# Side-chain changes in a minibinder against a Paenibacillus DUF3168 protein

The target is a DUF3168 domain-containing protein from Paenibacillus.

Target sequence: MLIDLKPTITQALRNNSALVLLLGGKYVWPEVSPDALKLTYITFFELVNFDKLYASDVALNSEIHFQVDIWTPGNTGPIAQEVNKTMEEIGFTRSGSNDLFEKETKTYHKVLRYKTIKYGS

Starting binder sequence: SAKRVIRRRKFWRHYYNFEFLLEAYKRRKREGASDGELIFIIKLQIKQLFKMLKEILKDPDGDETLLEYLIDAIGDFVDAL

Computed backbone of the complex, before any changes:
Amino acid sequence: MLIDLKPTITQALRNNSALVLLLGGKYVWPEVSPDALKLTYITFFELVNFDKLYASDVALNSEIHFQVDIWTPGNTGPIAQEVNKTMEEIGFTRSGSNDLFEKETKTYHKVLRYKTIKYGS
Amino acid sequence: SAKRVIRRRKFWRHYYNFEFLLEAYKRRKREGASDGELIFIIKLQIKQLFKMLKEILKDPDGDETLLEYLIDAIGDFVDAL
């Protein structure tokens, strides 16, 4: 059974003081933010990884993928830089990124995808 | 409202899981994966599509923008088969 990395990612991002300053607090949550009024925040979740689910009988290791979502009406760039720093420090490699703008809320949404390899079975 | 914001955030999570599974489907198809493996990915994708729909249906006023994303996702799903 694989180790749940959500507490690790939460603590690492919340312990990045530069990131916390940019967010205006420890606004980093697994899955869904409980604060509907906060406009600048981070959520993250584990992506559904088919390769892990299908090949479990023969796999000696598996890639674990997480998506980090940055939401802000401001500038996503500095926030993304601090996220990248922390995610790399804890053993993740960035595997993709995307930028969206949500017209209804006038909020920038930056998607950062990360992967790491878990050894063991 | 706060409920609408939370519903939209859950929708996006399901949307990105669908996109990630679609990438996996296309890759495995190119690599010559078996019909059983491809069907397994399809089942996972359908579950995400229904989860997206369920979030839209929770909004009593609807959400045309999210519905457009869902419709496009279904189109991408069909096109990849």
């Amino acid at each position: 059974m694989l180790i749940d990395l959500k507490p690790t990612i939460t603590q690492a991002l919340r312990n990045n003081s530069a990131l916390v300053l940019l967010l205006g607090g420890k606004y980093v949550w697994p899955e869904v933010s409980p604060d509907a009024l906060k406009l600048t925040y981070i959520t993250f979740f584990e992506l559904v990884n088919f390769d892990k689910l299908y090949a479990s009988d023969v796999a000696l290791n598996s890639e674990i993928h997480f998506q980090v979502d940055i939401w802000t009406p401001g500038n996503t760039g500095p926030i993304a830089q601090e996220v990248n720093k922390t995610m790399e420090e804890i053993g993740f490699t960035r595997s993709g990124s995307n930028d969206l703008f949500e017209k209804e809320t006038k909020t920038y949404h930056k998607v950062l995808r990360y992967k790491t390899i878990k050894y063991g079975s | 409202s706060a409920k609408r914001v939370i519903r939209r955030r859950k929708f996006w999570r399901h949307y990105y899981n669908f996109e990630f599974l679609l990438e996996a489907y296309k890759r495995r198809k190119r690599e010559g994966a078996s019909d059983g493996e491809l069907i397994f990915i399809i089942k996972l994708q359908i579950k995400q599509l229904f989860k997206m729909l369920k979030e839209i249906l929770k909004d009593p006023d609807g959400d045309e923008t999210l519905l457009e994303y869902l419709i496009d996702a279904i189109g991408d799903f069909v096109d990849a088969l």

All structures and binding outcomes here are computed predictions, not measurements.

Variant 1. R13G removes an arginine in the binder's first helix that forms a salt bridge with target E31 and rests against F45. The mutation is flagged as probably binding more loosely than the starting design, which remains the current lead. No reliable pose emerges. Lost charge pairing, lost packing and glycine's tendency to destabilize helices could all contribute.

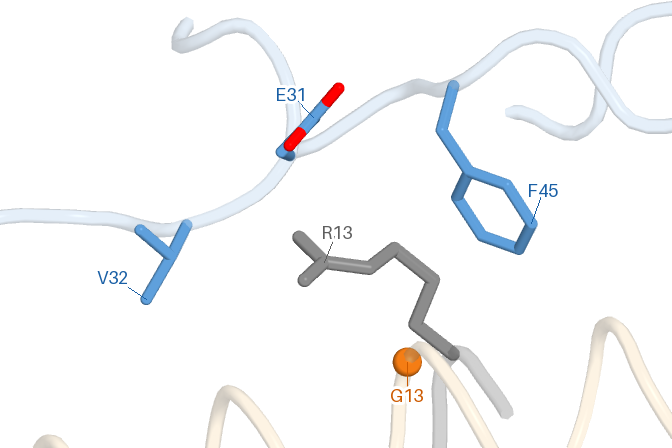
R13G, with the old side chain in gray, the new residue in orange and target E31, V32 and F45 in blue. Throughout, dashed lines are the polar contacts of just the one model drawn; the discussion ignores those that don't recur across predictions.

Variant 2. F40A trims a ring in the second helix that touches target F50, L53 and Y54. Computed against the current lead, the outcome is flat for binding, and the mutation is not kept. Alanine still reaches L53 and Y54, while binder F20 picks up F50, which may make the ring dispensable.

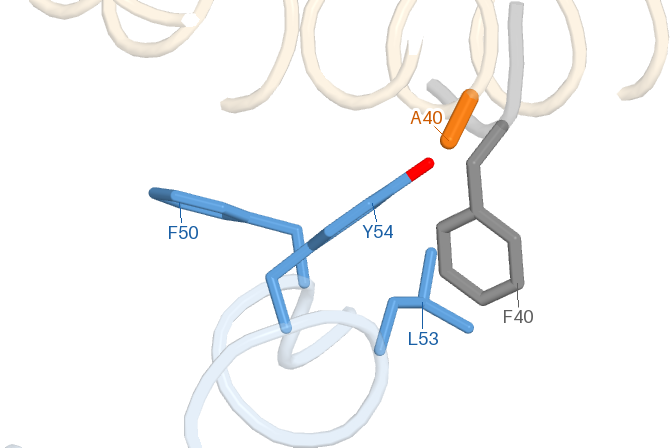
F40A beside target F50, L53 and Y54.

Variant 3. L44G removes a second-helix leucine that lies against target L53. This variant should bind about as well as the current lead, which stays in place. Glycine makes no lasting contact with the target, suggesting that the leucine's contact adds little.

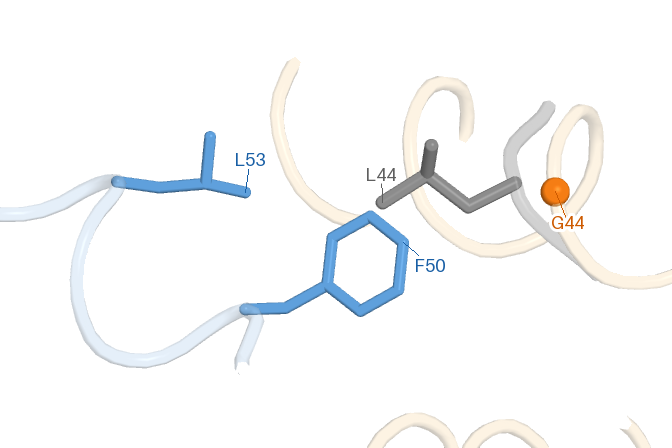
L44G near target F50 and L53.

Variant 4. R9Q replaces a first-helix arginine that touches and hydrogen-bonds to target Y41. The variant is a keeper, predicted to bind far better, and becomes the current lead. Glutamine preserves the Y41 interactions, meets target W71 and hydrogen-bonds to the backbone and side chain of target S33. Binder W12 also gains contact with target E102 and H109, and binder Y16 bonds to target N98. A shorter, neutral amide probably fits this polar and aromatic patch better.

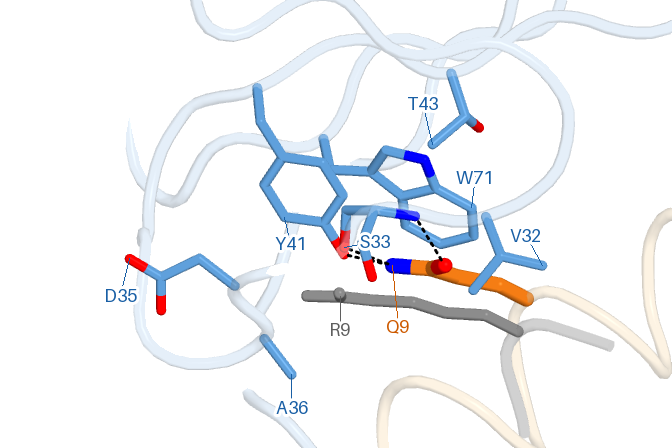
R9Q among target residues including S33, Y41 and W71.

Variant 5. N17L changes a first-helix asparagine that nestles against target L47 and V48 and hydrogen-bonds to the V48 backbone. It is flagged as probably binding far more loosely than the current lead and is discarded. The binder cannot be placed with confidence. Leucine is similar in size, but its side chain cannot hydrogen-bond, so the backbone link may be what matters.

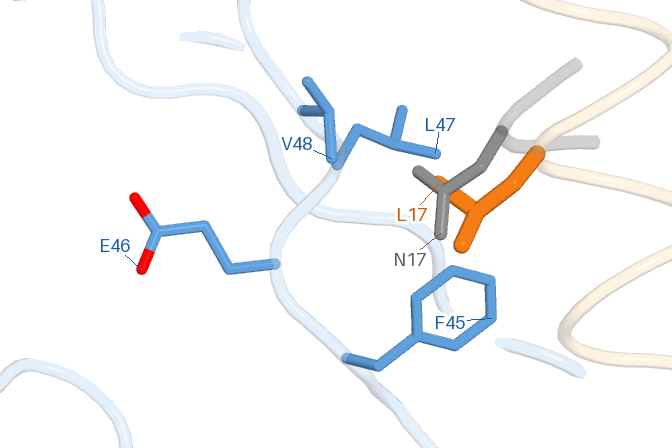
N17L alongside target F45, E46, L47 and V48.

Variant 6. R27E reverses the charge of a first-helix residue that pairs with target D51. The computed effect on binding is neutral, so the current lead keeps R27. Glutamate finds no steady partner, but neighboring binder R28 takes up the salt bridge to D51, plausibly compensating.

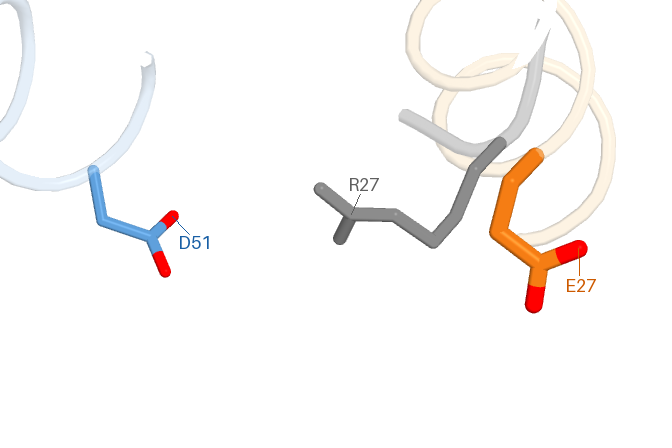
R27E and target D51.

Variant 7. N17Y puts an aromatic ring in place of the amide that bonds to the backbone of target V48. The variant should bind far less tightly than the current lead and is set aside. The prediction settles on no dependable pose. Tyrosine is probably too bulky to reproduce asparagine's close approach to the backbone.

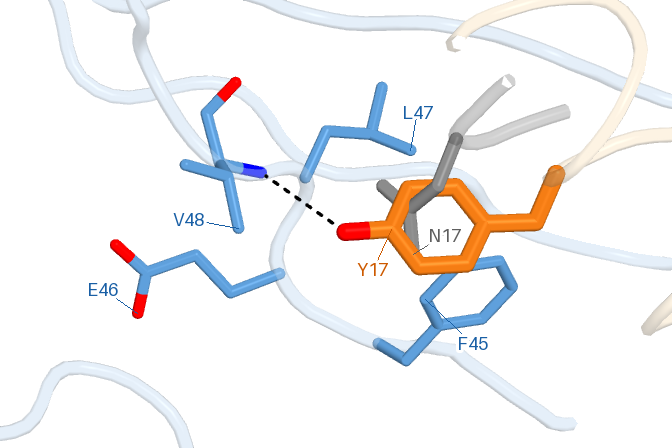
N17Y with target F45, E46, L47 and V48.

Variant 8. E23I replaces a first-helix glutamate that forms a salt bridge with target R113. This one is dropped, with weaker predicted binding than the current lead. Isoleucine only grazes R113, and binder Q9 and W12 lose some contacts. A nonpolar group may suit the arginine poorly, but the missing bridge is not a full explanation: it also disappears without penalty in variants 2, 3 and 6.

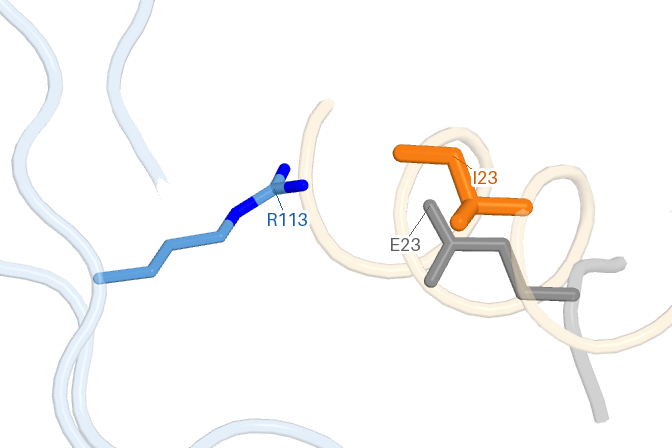
E23I and target R113.

Variant 9. F40A, now in the presence of Q9, removes a ring that here touches target F50 and Y54. Predicted binding is about indistinguishable from that of the current lead, which is retained. Alanine stays in contact with F50 and binder L44 joins it, although binder A24 and R28 lose touch. The packing here seems able to rearrange at little cost.

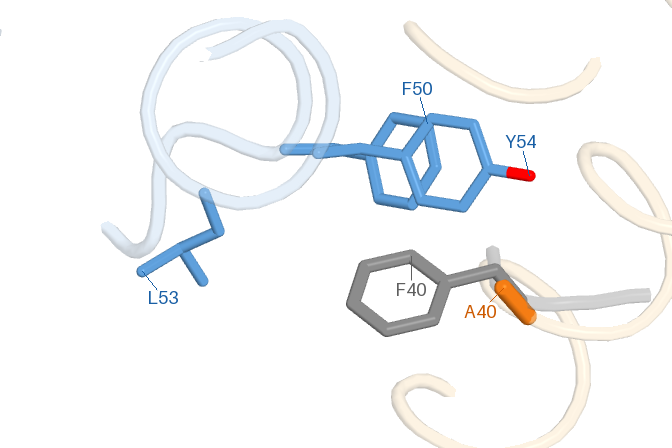
F40A with target F50, L53 and Y54.

Variant 10. F20L changes a first-helix ring that contacts target L47, V48, N49 and H65. Computed against the current lead, the outcome is strongly negative for binding, so F20 stays. There is no trustworthy pose to inspect. Hydrophobicity alone appears insufficient, and a broad, flat ring may be needed to span these residues.

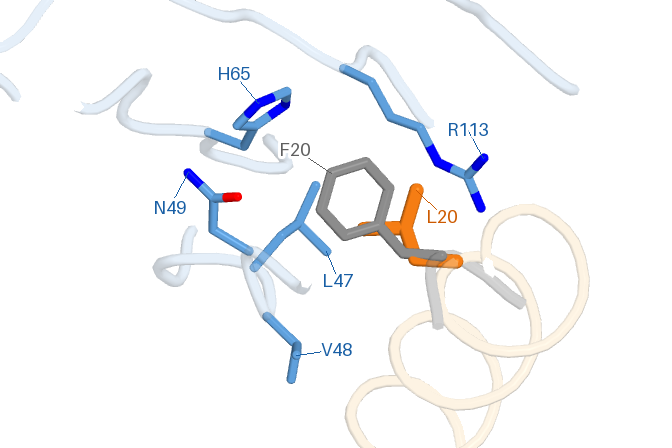
F20L among target L47, V48, N49, H65 and R113.

Variant 11. N17Q lengthens by one methylene the side chain that touches target L47 and V48 and bonds to the V48 backbone. The variant should bind much less tightly than the current lead and is not kept. Glutamine bonds to the L47 backbone instead and loses the packing, while binder W12 parts from target L100 and H109. The amide's reach thus seems as important as its chemistry.

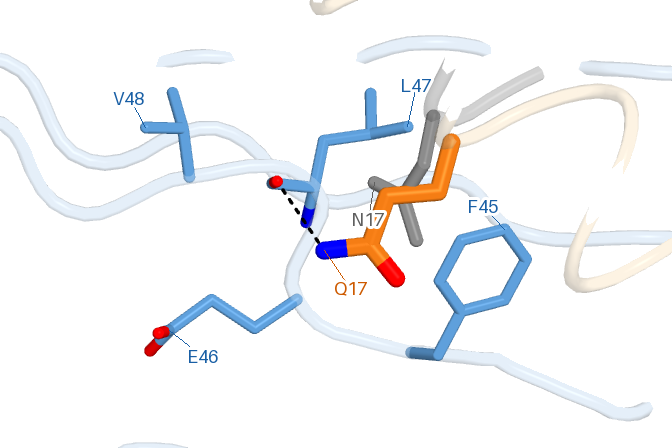
N17Q beside target F45, E46, L47 and V48.

Variant 12. R8N replaces a first-helix arginine that forms salt bridges with target E102 and E104. The variant is dropped, as it is expected to bind worse than the current lead. Asparagine merely brushes E102, probably lacking both the length and the positive charge to engage this acidic patch.

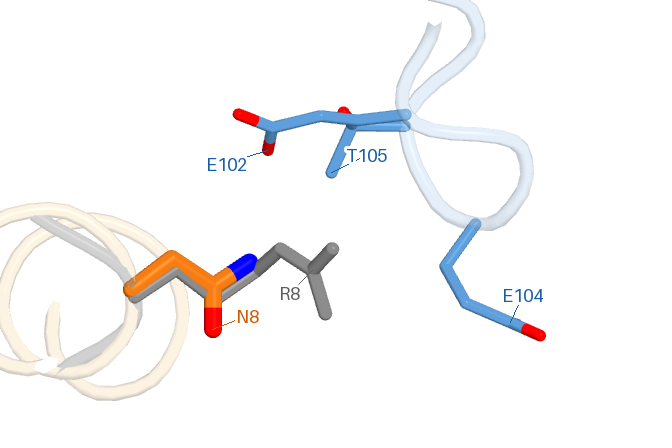
R8N near target E102, E104 and T105.

Variant 13. W12Y changes a first-helix tryptophan that lies against target W71, L100, E102 and H109 and hydrogen-bonds to E102. It is flagged as probably a looser binder than the current lead, so W12 remains. Tyrosine preserves the W71 and E102 interactions, hydrogen bond included, but misses L100 and H109. The larger surface of the indole is the likely difference.

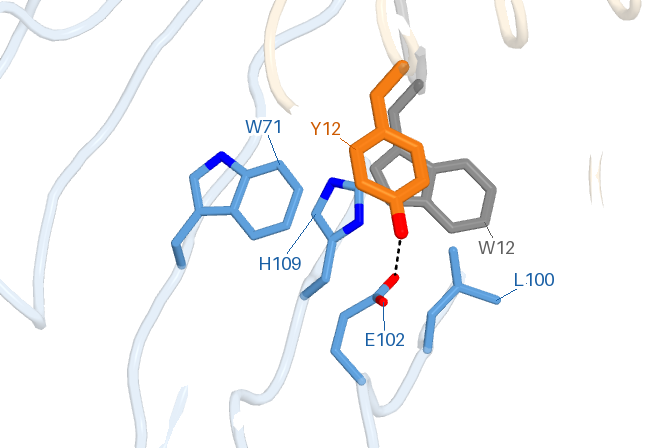
W12Y among target W71, L100, E102 and H109.

Variant 14. T65E replaces a third-helix threonine that hydrogen-bonds to target E104. The computed outcome is strongly positive for binding, and R9Q/T65E becomes the current lead. Glutamate lies against target E102 and K103 and hydrogen-bonds to the backbone of K103 and E104. Despite the nearby acids, the loop's backbone NH groups probably make a good site for a carboxylate. Binder R4 also takes over the E104 salt bridge from R8, and binder Y69 reaches target L100.

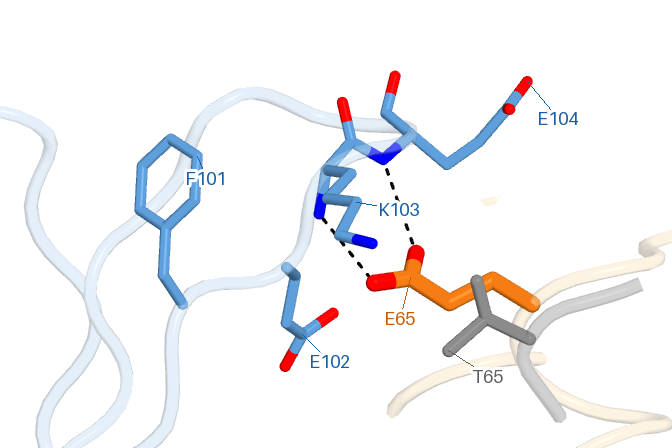
T65E alongside target F101, E102, K103 and E104.

Variant 15. A24F enlarges a first-helix alanine that touches target F50. The variant should bind far less tightly than the current lead and is rejected. The new ring still meets F50, but binder F20 loses contact with target N49 and R113. The added bulk may disturb how the helix sits.

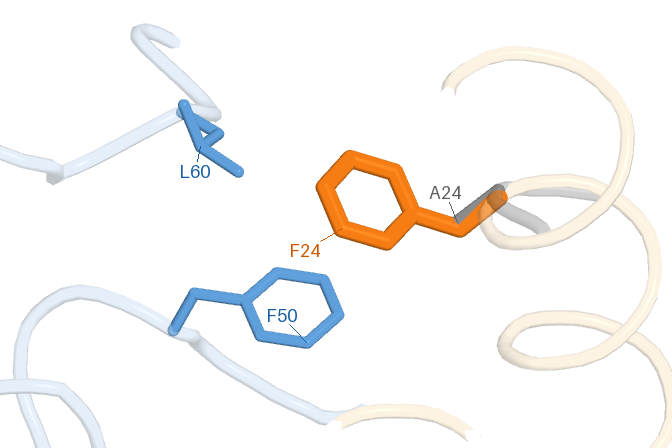
A24F with target F50 and L60.

Variant 16. I41V shortens a second-helix isoleucine that rests on target F50. This variant is dropped, with far worse predicted binding than the current lead. Valine scarcely reaches F50, and binder Q9, Y16 and F20 each lose an interaction, although new contacts form elsewhere, including binder L38 with F50. Isoleucine may help seat the helices, but the contacts do not fully explain so large an effect.

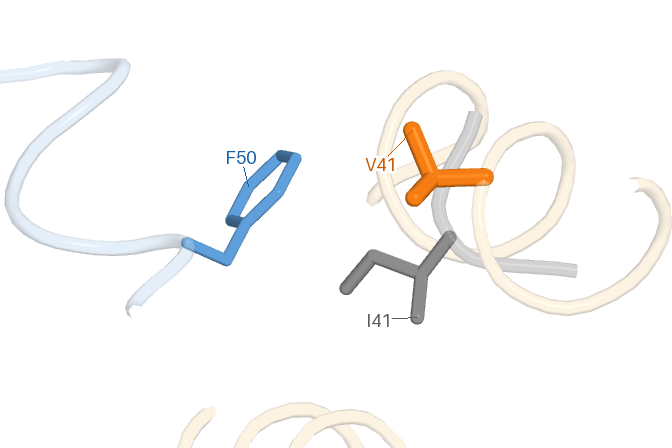
I41V beside target F50, with the old binder laid onto the new pose.

Variant 17. N17Y, now with E65 present, again replaces the asparagine that touches target L47 and V48 and bonds to the V48 backbone. It is flagged as probably binding far more loosely than the current lead and is discarded. Again no credible pose results, suggesting that the third helix's added contacts cannot offset a poor fit here.

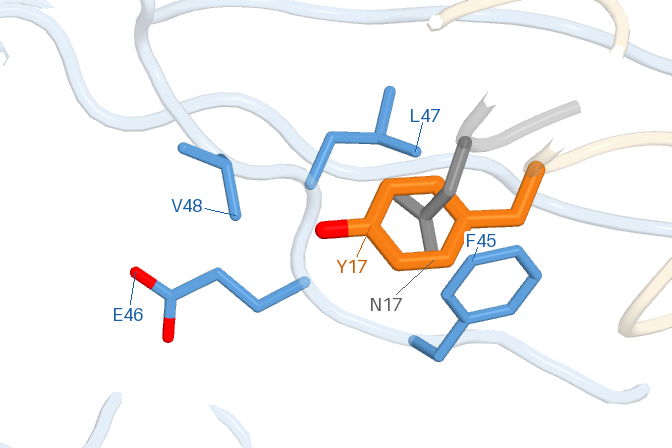
N17Y near target F45, E46, L47 and V48.

Variant 18. F40Y adds a hydroxyl to the second-helix ring that contacts target F50, L53 and Y54. Computed against the current lead, binding is essentially level, and F40 stays. Tyrosine keeps F50 and Y54 but loses L53. Together with the alanine variants, this points to a tolerant position.

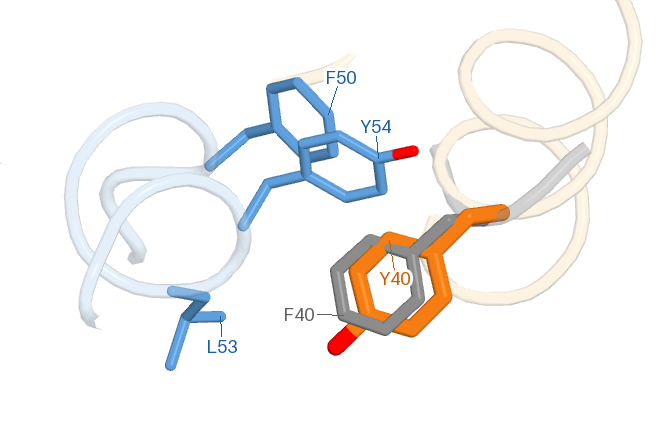
F40Y beside target F50, L53 and Y54.

The best design overall is R9Q/T65E, which has a confidently modelled interface and is predicted to bind far better than the start.

Final binder sequence: SAKRVIRRQKFWRHYYNFEFLLEAYKRRKREGASDGELIFIIKLQIKQLFKMLKEILKDPDGDEELLEYLIDAIGDFVDAL

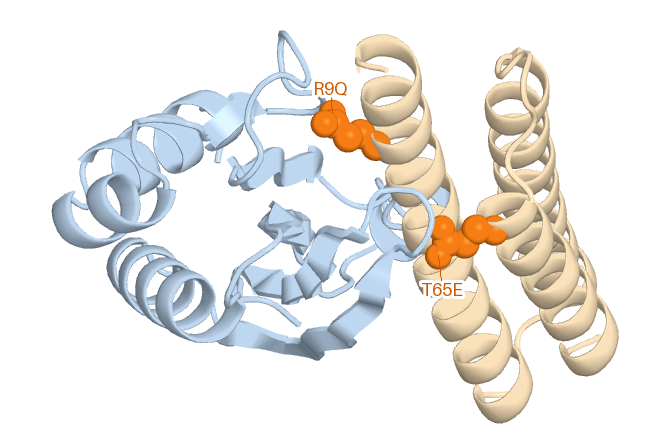
The final complex, with the target in pale blue, the binder in pale orange and the side chains introduced by R9Q/T65E as orange spheres.

The predictions favor a binder whose first helix carries most of the interface. Its polar positions need a precise reach: glutamine at 9 for target S33 and Y41, and asparagine at 17 for the target V48 backbone. Large aromatics supply the packing, with tryptophan at 12 against target L100 and H109, and phenylalanine at 20 across target L47, V48, N49 and H65. The preferred charges are arginine at 8 and 13, facing target E102 and E31 respectively, and glutamate at 23 near target R113. On the third helix, glutamate at 65 is favored for engaging the backbone of target K103 and E104.

Around target F50, the predictions favor a small alanine at binder position 24 and isoleucine at 41, whereas positions 27, 40 and 44 tolerate the mutations tried. The changes to avoid are a longer or nonpolar side chain at 17, aromatic bulk at 24, smaller side chains at 12, 20 or 41, and loss of the charged residues at 8, 13 or 23.